# Recognizing a strand edge and its flanking helices on Spt5

An exposed β-strand offers backbone hydrogen bonds to a partner, but those bonds must be won from water, and the partner's side chains must also fit the surrounding surface. This site on transcription elongation factor Spt5 from Thermoprotei posed that problem to a 64-residue minibinder: its strand edge lay among helices and loops bearing aromatic, aliphatic and charged groups.

Target sequence: MGEKSSKGTRFYAFRVTVGQEYNVAQLLYNRAKGGGYRVYSIVVVPGVRGLVFIECDALYEAQRLVMGMKHVRGAVRGAISYQEMEALIKPKPIVESVKVGDIIEIIRGPFAGMRGKIVSVDPTRNEVKVELAEAVYVLPVTISAEDIKVVQKAEAQS

Starting binder sequence: SEEEIRKRAEELEKRAKELNKELKKVGFNMFPPFIPENDDEEILKRMEKLLDHAQKRLEELKKQ

Predicted starting complex, target first:
Amino acid sequence: MGEKSSKGTRFYAFRVTVGQEYNVAQLLYNRAKGGGYRVYSIVVVPGVRGLVFIECDALYEAQRLVMGMKHVRGAVRGAISYQEMEALIKPKPIVESVKVGDIIEIIRGPFAGMRGKIVSVDPTRNEVKVELAEAVYVLPVTISAEDIKVVQKAEAQS
Amino acid sequence: SEEEIRKRAEELEKRAKELNKELKKVGFNMFPPFIPENDDEEILKRMEKLLDHAQKRLEELKKQ
Repeated sequence: MGEKSSKGTRFYAFRVTVGQEYNVAQLLYNRAKGGGYRVYSIVVVPGVRGLVFIECDALYEAQRLVMGMKHVRGAVRGAISYQEMEALIKPKPIVESVKVGDIIEIIRGPFAGMRGKIVSVDPTRNEVKVELAEAVYVLPVTISAEDIKVVQKAEAQS
Repeated sequence: SEEEIRKRAEELEKRAKELNKELKKVGFNMFPPFIPENDDEEILKRMEKLLDHAQKRLEELKKQ
């Protein structure tokens, strides 16, 4: 018995009728809450249509849970890890969607409410350097990408 | 500290239930950990982290 020391590290995807994801998850939750299943969580992710994820130690437990349930069509993927589920749930980092020249507004911190132009992007540090519109700030300031919102995209065409 | 773990799981369930009211509007849903027999602190920490991510996602969607 090669024992895996981490419980609940695998998620099993089940195909469900598109548009029924929430209803199926609710029914599965109610069934699991009644006991007799080693199920740790049930997840539906925005943008991932027609799938419900069930966190279990083994596929067999998830299959027992879904047995006989309307709108469930069967497992359609192998196990996915906690890290893969985390990536599906996380918001897309704004640092990946911004570029030099974008006009942003700062939404948190001592510069909140100020606008400026991005002059550099550091995705590794999740930071941007912003040339603020206020005359008092001559040099670009480094702001966390989590503390900005895009107001105007830079002109993308030549 | 099985009772402590159970109370924490109930707290997470309550948090998820309240959050799900808003999350379902964007097609997202998460049900919290069910209490296994023992040693579930790691599972609770993992679920709490996932709930934190979901909450941040909701807050960003509400601002845009």

All structures and outcomes described here came from computed predictions, and no affinity was measured. The binder had two helices joined by loops and a short strand. Each variant was made from the best design so far and compared with it.

## F28G+F34G

Two binder rings were removed: Phe28, which lay against target Val44, Val45, Pro46 and Ile89, and Phe34, which met target Tyr29, Ala32 and Val39. With both glycines in place, predicted binding was far weaker than for the starting design. No reliable bound arrangement emerged. Lost nonpolar surface and a more flexible backbone were plausible causes, although the two mutations could not be judged separately.

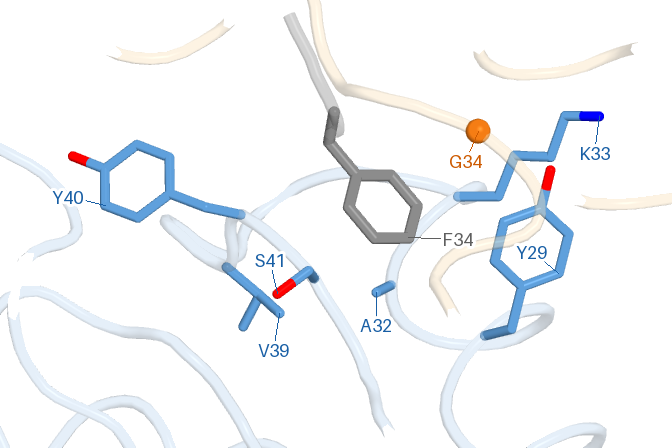
F34G laid onto the earlier design's pose, with the old side chain in gray, the new residue in orange and target residues, including Tyr29, Ala32 and Val39, in blue. The close-ups each come from a single predicted structure, whose polar contacts are dashed; a bond that most other predictions lack is treated as absent in the text.

## F28R

Binder Phe28 alone was replaced, putting arginine where the ring had touched target Val44, Val45, Pro46 and Ile89. If tested, this variant was expected to come out behind the starting design. It could not be placed on the target with confidence. A patch of valine, proline and isoleucine probably offered a charged group little compensation for shedding water.

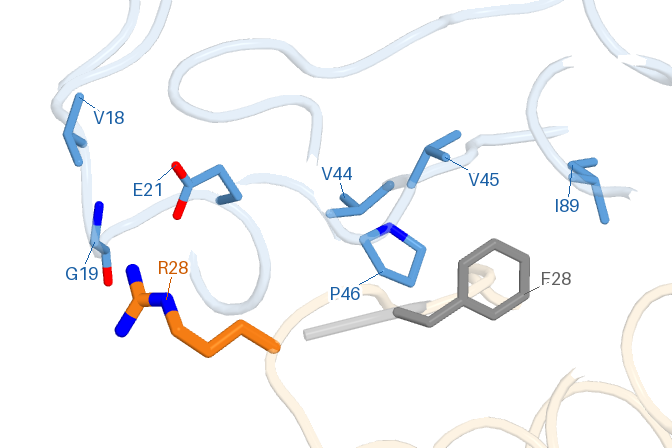
F28R laid onto the earlier pose, near target Val44, Val45, Pro46 and Ile89.

## R46L+K49R

In the binder's second helix, Arg46 rested on target Tyr82 and hydrogen-bonded to it and to the backbone of target Lys7, while Lys49 formed a salt bridge with target Glu86. Owing to the two mutations, the modelled complex weakened greatly. Its geometry became uncertain. Since K49R preserved the positive charge, R46L was the more drastic chemical change, but this pair could not establish which was responsible.

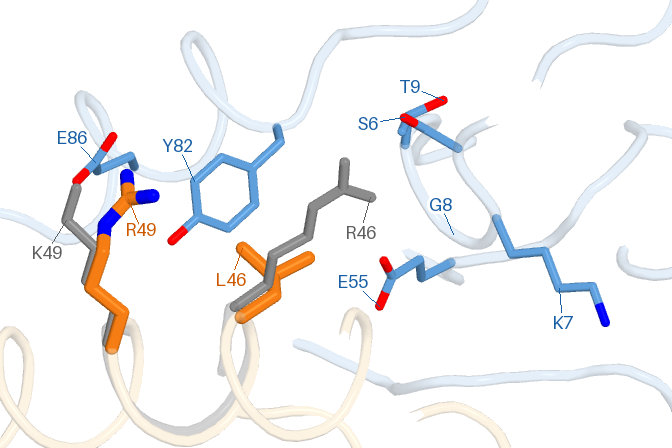
R46L+K49R superimposed on the earlier pose, beside target Lys7, Tyr82 and Glu86.

## N29W+R46L

Binder Asn29 touched target Tyr22 and paired its backbone with that of target Val44. It became tryptophan, while binder Arg46, beside target Lys7 and Tyr82, again became leucine. With these mutations in place, computed binding was weaker than for the starting design.

Binder Trp29 only grazed target Ile42 and Val43, and the backbone pairing was gone, perhaps because the bulky indole displaced the loop. Binder Leu46 retained the contacts with target Tyr82 but lost the bond to Lys7. The salt bridge from binder Glu13 to target Lys33 also disappeared.

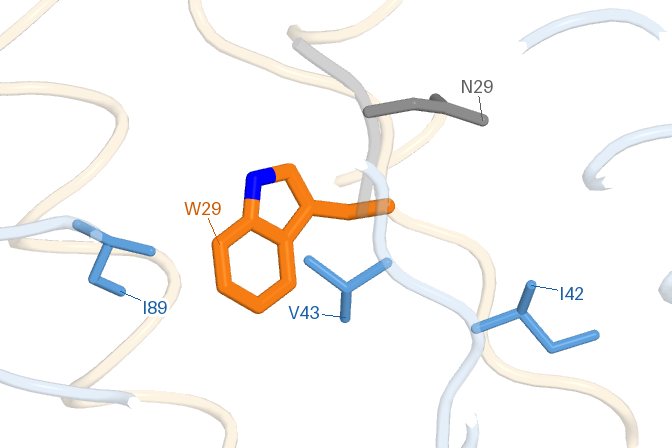
N29W near target Ile42, Val43 and Ile89, with the old binder laid onto the new pose.

## M30E

Met30, in the binder loop before the strand, lay against target Val43 and Ile89. In a test, the glutamate variant was expected to fall far behind the starting design. The prediction gave no dependable pose. Methionine and glutamate are broadly similar in size, so the likelier difficulty was the cost of placing a carboxylate between hydrocarbon side chains.

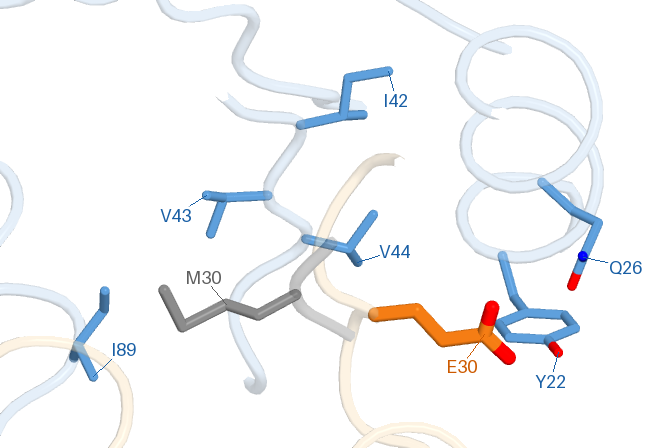
M30E laid onto the earlier pose, with target Val43, Val44 and Ile89.

## P32V+R57Q

Binder Pro32 sat in the strand, just brushing target Tyr29, Tyr40 and Ser41. Binder Arg57, in the second helix, touched target Pro46 and Pro91 and hydrogen-bonded to the backbone of Leu88 and Ile89. Owing to their joint replacement, the predicted complex strengthened, and this variant became the best design so far.

Binder Val32 made little contact, and Gln57 kept only target Pro91. Elsewhere, binder Pro33 gained target Ala32 and Val39, and binder Asp40 formed a salt bridge with target Lys7, although binder Met30 lost its nonpolar contacts. The contacts alone did not explain the gain. Valine may have helped by supplying the backbone NH and strand preference that proline lacks.

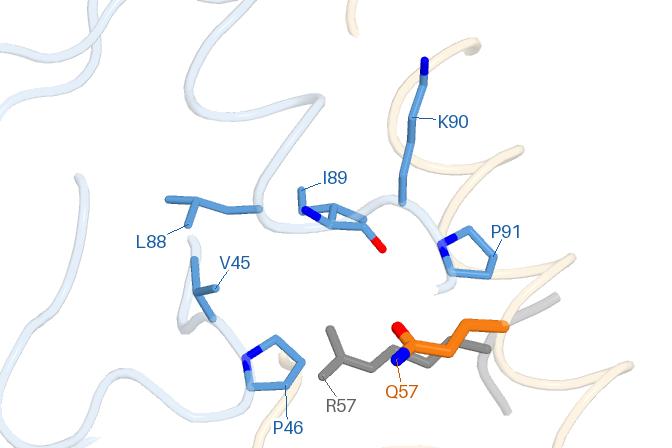
R57Q beside target Pro46, Leu88, Ile89 and Pro91.

## P33N+L50F+K56R

Binder Pro33 touched target Tyr29, Ala32, Lys33 and Val39. In the binder's second helix, Leu50 nestled against target Tyr82, Met85 and Glu86, and Lys56 scarcely reached target Pro91. With all three replaced, predicted binding was much weaker than for the best design so far. No trustworthy pose remained. A polar amide at a largely nonpolar spot, or an oversized ring against the target helix, could have been responsible.

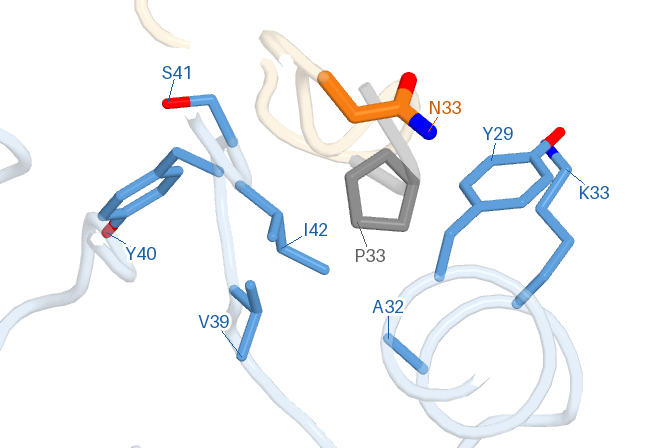
P33N superimposed on the earlier pose, among target Tyr29, Ala32, Lys33 and Val39.

## F31G+I43S

Binder Phe31 laid its ring against target Tyr22, Ala25, Gln26 and Tyr29 while pairing its backbone with target Ile42. Binder Ile43 touched target Lys7 and Tyr40. If tested, the double mutant was expected to trail the best design so far by a wide margin. Its position on the target was unresolved. Both mutations removed hydrophobic surface, and glycine probably also loosened the strand.

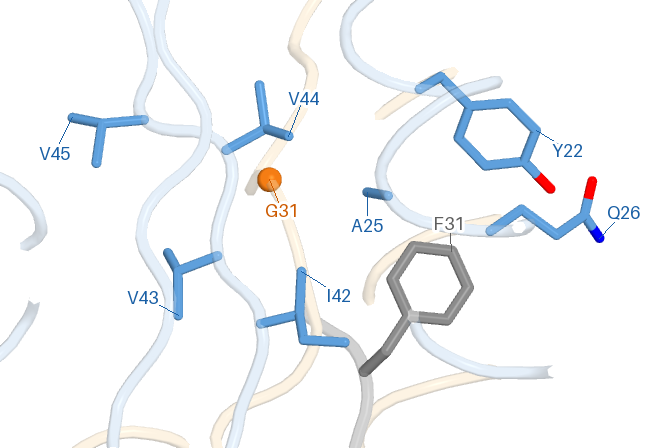
F31G laid onto the earlier pose, facing target Tyr22, Ala25, Gln26 and Ile42.

## N29Q+F34A+Q57R

At this stage binder Asn29 met target Tyr22 and Val44, binder Phe34 leaned on target Tyr40, and binder Gln57 touched target Pro91. Owing to the three mutations together, the modelled complex strengthened, and all were carried forward.

Binder Gln29 preserved the asparagine's contacts, including the backbone pairing, and Ala34 made a backbone hydrogen bond to target Lys33. The restored Arg57 regained target Pro46 and the bonds to the Leu88 and Ile89 backbone, despite the nearby positive charge of target Lys92. Arginine's reach toward backbone carbonyls may have contributed, but no mutation was isolated. The ring at binder position 34 was evidently dispensable in this combination.

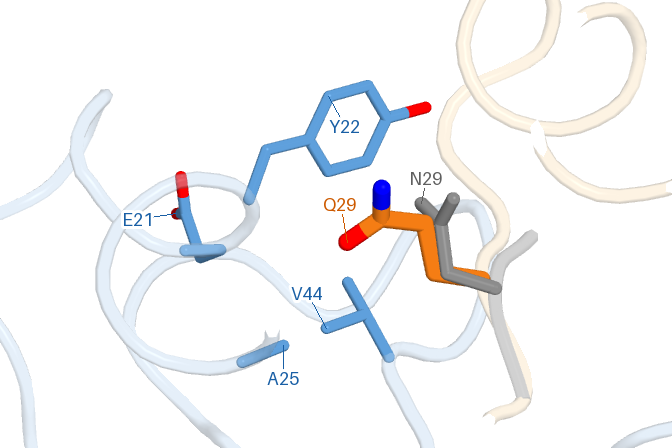
N29Q beside target Glu21, Tyr22, Ala25 and Val44.

## P33F

Pro33, in the binder strand, now touched target Tyr29 and Ala32. With phenylalanine in its place, predicted binding was stronger than for the best design so far, and the mutation was kept.

The pose shifted. Binder Phe33 settled against target Tyr22, Ala25, Gln26, Tyr29 and Ile42 and paired with the Ile42 backbone, a role earlier held by binder Phe31. Phe31 in turn took over the backbone bond to target Val44 from binder Gln29, so the strand pairing had slipped by two residues. Phenylalanine probably allowed this by providing both a backbone NH for the strand edge and a ring to cover the adjacent helix.

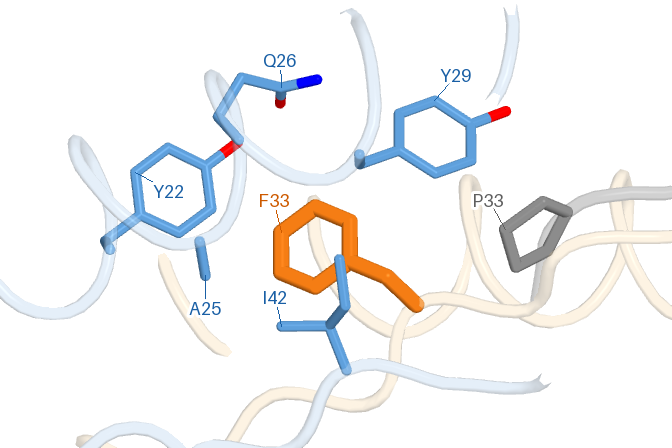
P33F among target Tyr22, Ala25, Gln26, Tyr29 and Ile42, with the old binder laid onto the new pose.

## M30V+P36S

In the shifted pose, binder Met30 spanned target Pro46 and Ile89, while binder Pro36 only skimmed target Lys33. If tested, this variant was expected to finish far behind the best design so far.

Neither new residue made much contact. Binder Phe31 lost its backbone bond to target Val44, and binder Phe33 lost target Tyr22. Valine may have been too short to replace methionine, though removing the loop proline could also have unsettled the strand.

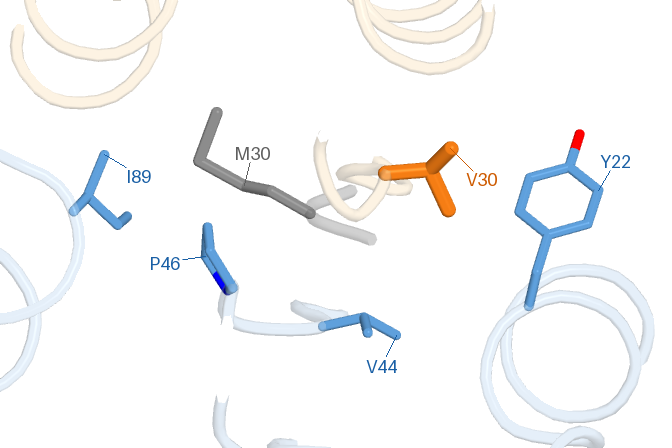
M30V with target Tyr22, Val44, Pro46 and Ile89.

## E13F+F33W+A34I

Glu13, in the binder's first helix, hydrogen-bonded to target Tyr29 and formed a salt bridge with target Lys33. Binder Phe33 lay between that target helix and Ile42, while binder Ala34 hardly touched the target. Owing to the three mutations, the computed complex weakened sharply.

Binder Phe13 still touched target Tyr29 but could make neither polar interaction, and binder Ile34 stayed peripheral. Binder Trp33 made only glancing contacts and lost the backbone pairing, suggesting that the indole fitted poorly where the phenyl ring had sat.

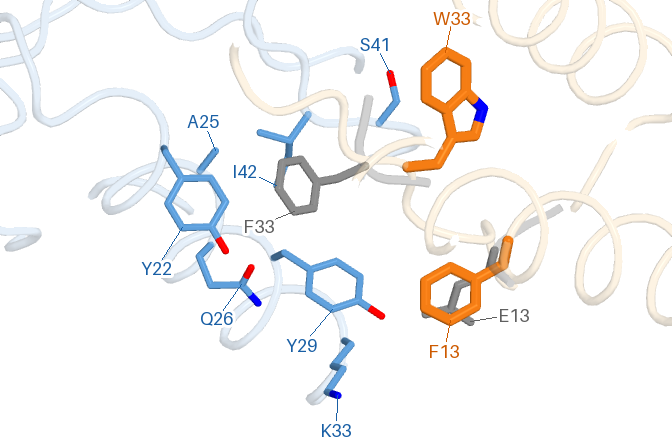
F33W and E13F near target Tyr22, Tyr29, Lys33 and Ile42.

## M30G+F33L+R57F

This variant altered binder Met30, against target Pro46 and Ile89; binder Phe33, paired with target Ile42; and binder Arg57, bonded to the target backbone from Leu88 to Lys90. With these mutations in place, modelled binding was far weaker than for the best design so far.

Binder Gly30 and Leu33 scarcely reached the target, and Phe57 kept only target Pro46, its ring unable to replace the arginine's hydrogen bonds. A few contacts formed elsewhere, but apparently too little to offset losses at all three positions.

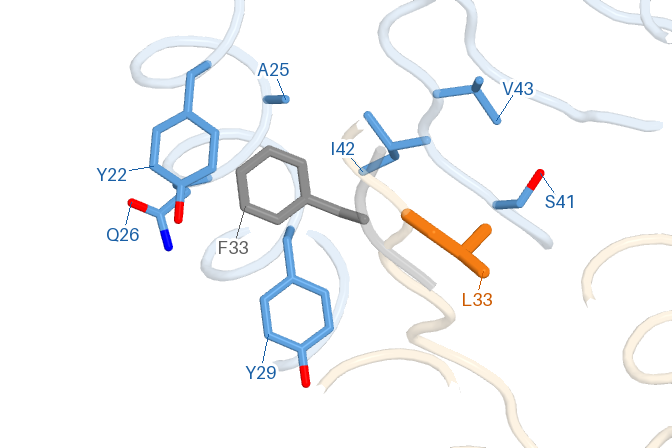
F33L with target Tyr29, Ser41, Ile42 and Val43.

## M30W+F33M+I43F

Binder Met30, on target Pro46 and Ile89, and binder Phe33, on the helix from target Tyr22 to Tyr29, were changed along with binder Ile43, which touched target Tyr40. In a test, the variant was expected to come out far behind the best design so far.

Binder Trp30 retained only target Pro46. Binder Met33 preserved the backbone pairing but, of the helix residues, met only target Tyr29, while binder Phe43 added target Ser41. Strand pairing seemed insufficient without well-fitted side chains around it.

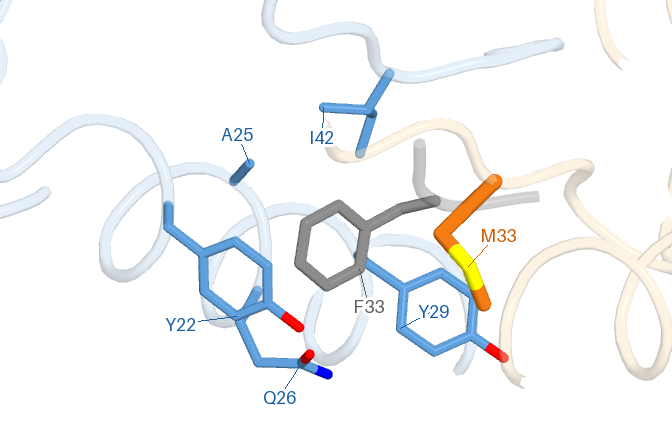
F33M facing target Tyr22, Ala25, Gln26, Tyr29 and Ile42.

## M30I+H53M

Binder His53 hydrogen-bonded to target Glu86 and lay along Ile89 and Lys90. It was mutated together with binder Met30, the neighbor of target Pro46 and Ile89. Owing to this pair, the predicted complex weakened relative to the best design so far.

Binder Met53 lost the hydrogen bond and the contact with target Ile89, and binder Ile30 moved to target Val43. The pose shifted, with binder Gln29 again pairing with target Val44 in place of binder Phe31. Either the missing polar bond or this partial return to the earlier pairing could have explained the decline.

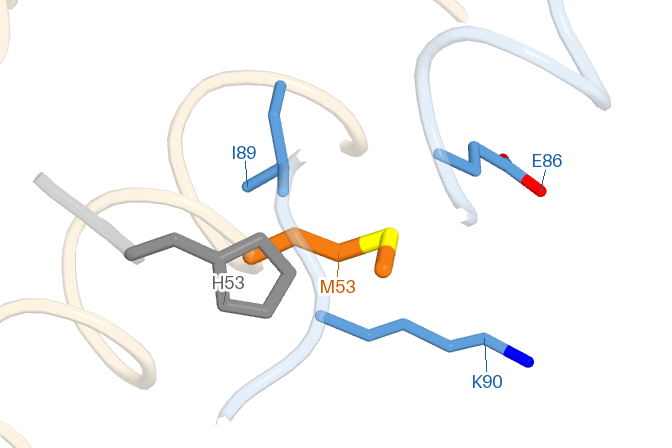
H53M beside target Glu86, Ile89 and Lys90.

## K49W

Binder Lys49 by now made only marginal contact with target Tyr82 and Glu86. With tryptophan in its place, predicted binding was much weaker than for the best design so far. No credible pose was obtained, and such slight contacts did not explain so large an effect. The indole's bulk, or the loss of a positive charge near target Glu86, may have mattered.

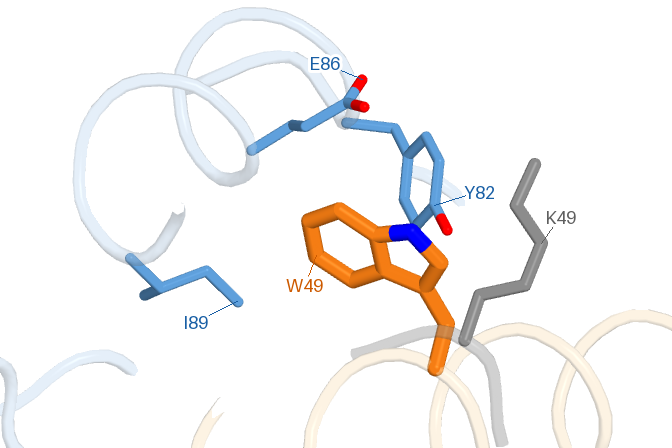
K49W with target Tyr82, Glu86 and Ile89.

## R46L

Binder Arg46, which lay against target Tyr82 and made a backbone hydrogen bond to it, was now changed alone. If tested, the variant was expected to fall far behind the best design so far. It could not be positioned reliably.

Every variant containing R46L had thus fared worse, and here the mutation was sufficient by itself. Because leucine had preserved the target Tyr82 contacts in N29W+R46L, arginine's charge or polar reach was the likelier missing ingredient.

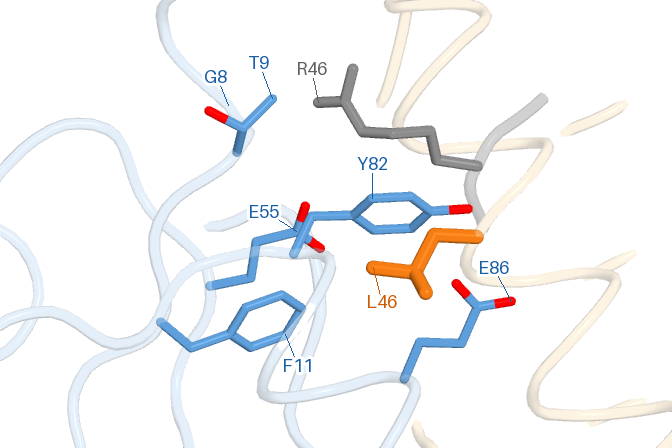
R46L near target Thr9, Glu55, Tyr82 and Glu86.

## The resulting design

The best design overall was the P33F variant, which differed from the start by N29Q+P32V+P33F+F34A, Arg57 having been replaced and then restored. It was predicted to bind far better than the starting design, with a confidently modelled interface.

Final binder sequence: SEEEIRKRAEELEKRAKELNKELKKVGFQMFVFAIPENDDEEILKRMEKLLDHAQKRLEELKKQ

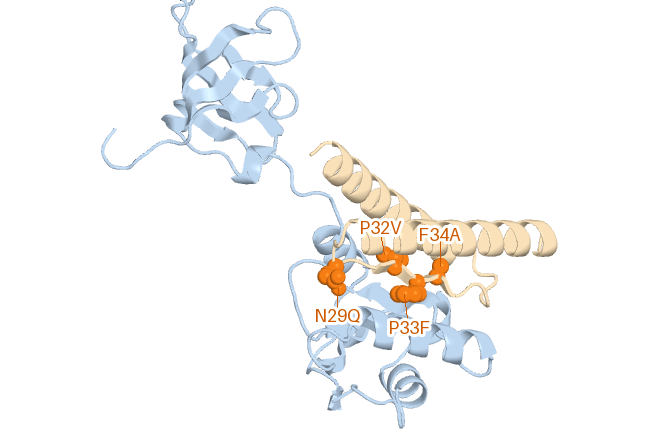
The whole final complex, with the target in pale blue, the binder in pale orange and side chains that differ from the start as orange spheres.

## What the target wanted from a binder

The predictions favored a proline-free binder strand in which Phe31, Phe33 and Ile35 paired with the backbone of target Val44, Ile42 and Tyr40, respectively, while their hydrophobic side chains covered the neighboring helix. Phenylalanine at binder position 33 had the most direct support; tryptophan, leucine and methionine appeared there only in unfavorable combinations. Valine at 32 and a small residue at 34 were compatible with this arrangement. In the preceding loop, binder Phe28 and Met30 supplied nonpolar cover around target Pro46 and Ile89.

Around this core, the predictions favored retaining binder Glu13 opposite target Tyr29 and Lys33, binder Arg46 and Leu50 against target Tyr82, binder Lys49 and His53 near target Glu86, and binder Arg57 within reach of the target backbone from Leu88 to Lys90. Single mutations argued against arginine at binder position 28, glutamate at 30, leucine at 46 and tryptophan at 49. Combined mutations argued, less specifically, against glycine in place of the interface's hydrophobic residues and against assuming that a larger side chain would fit better.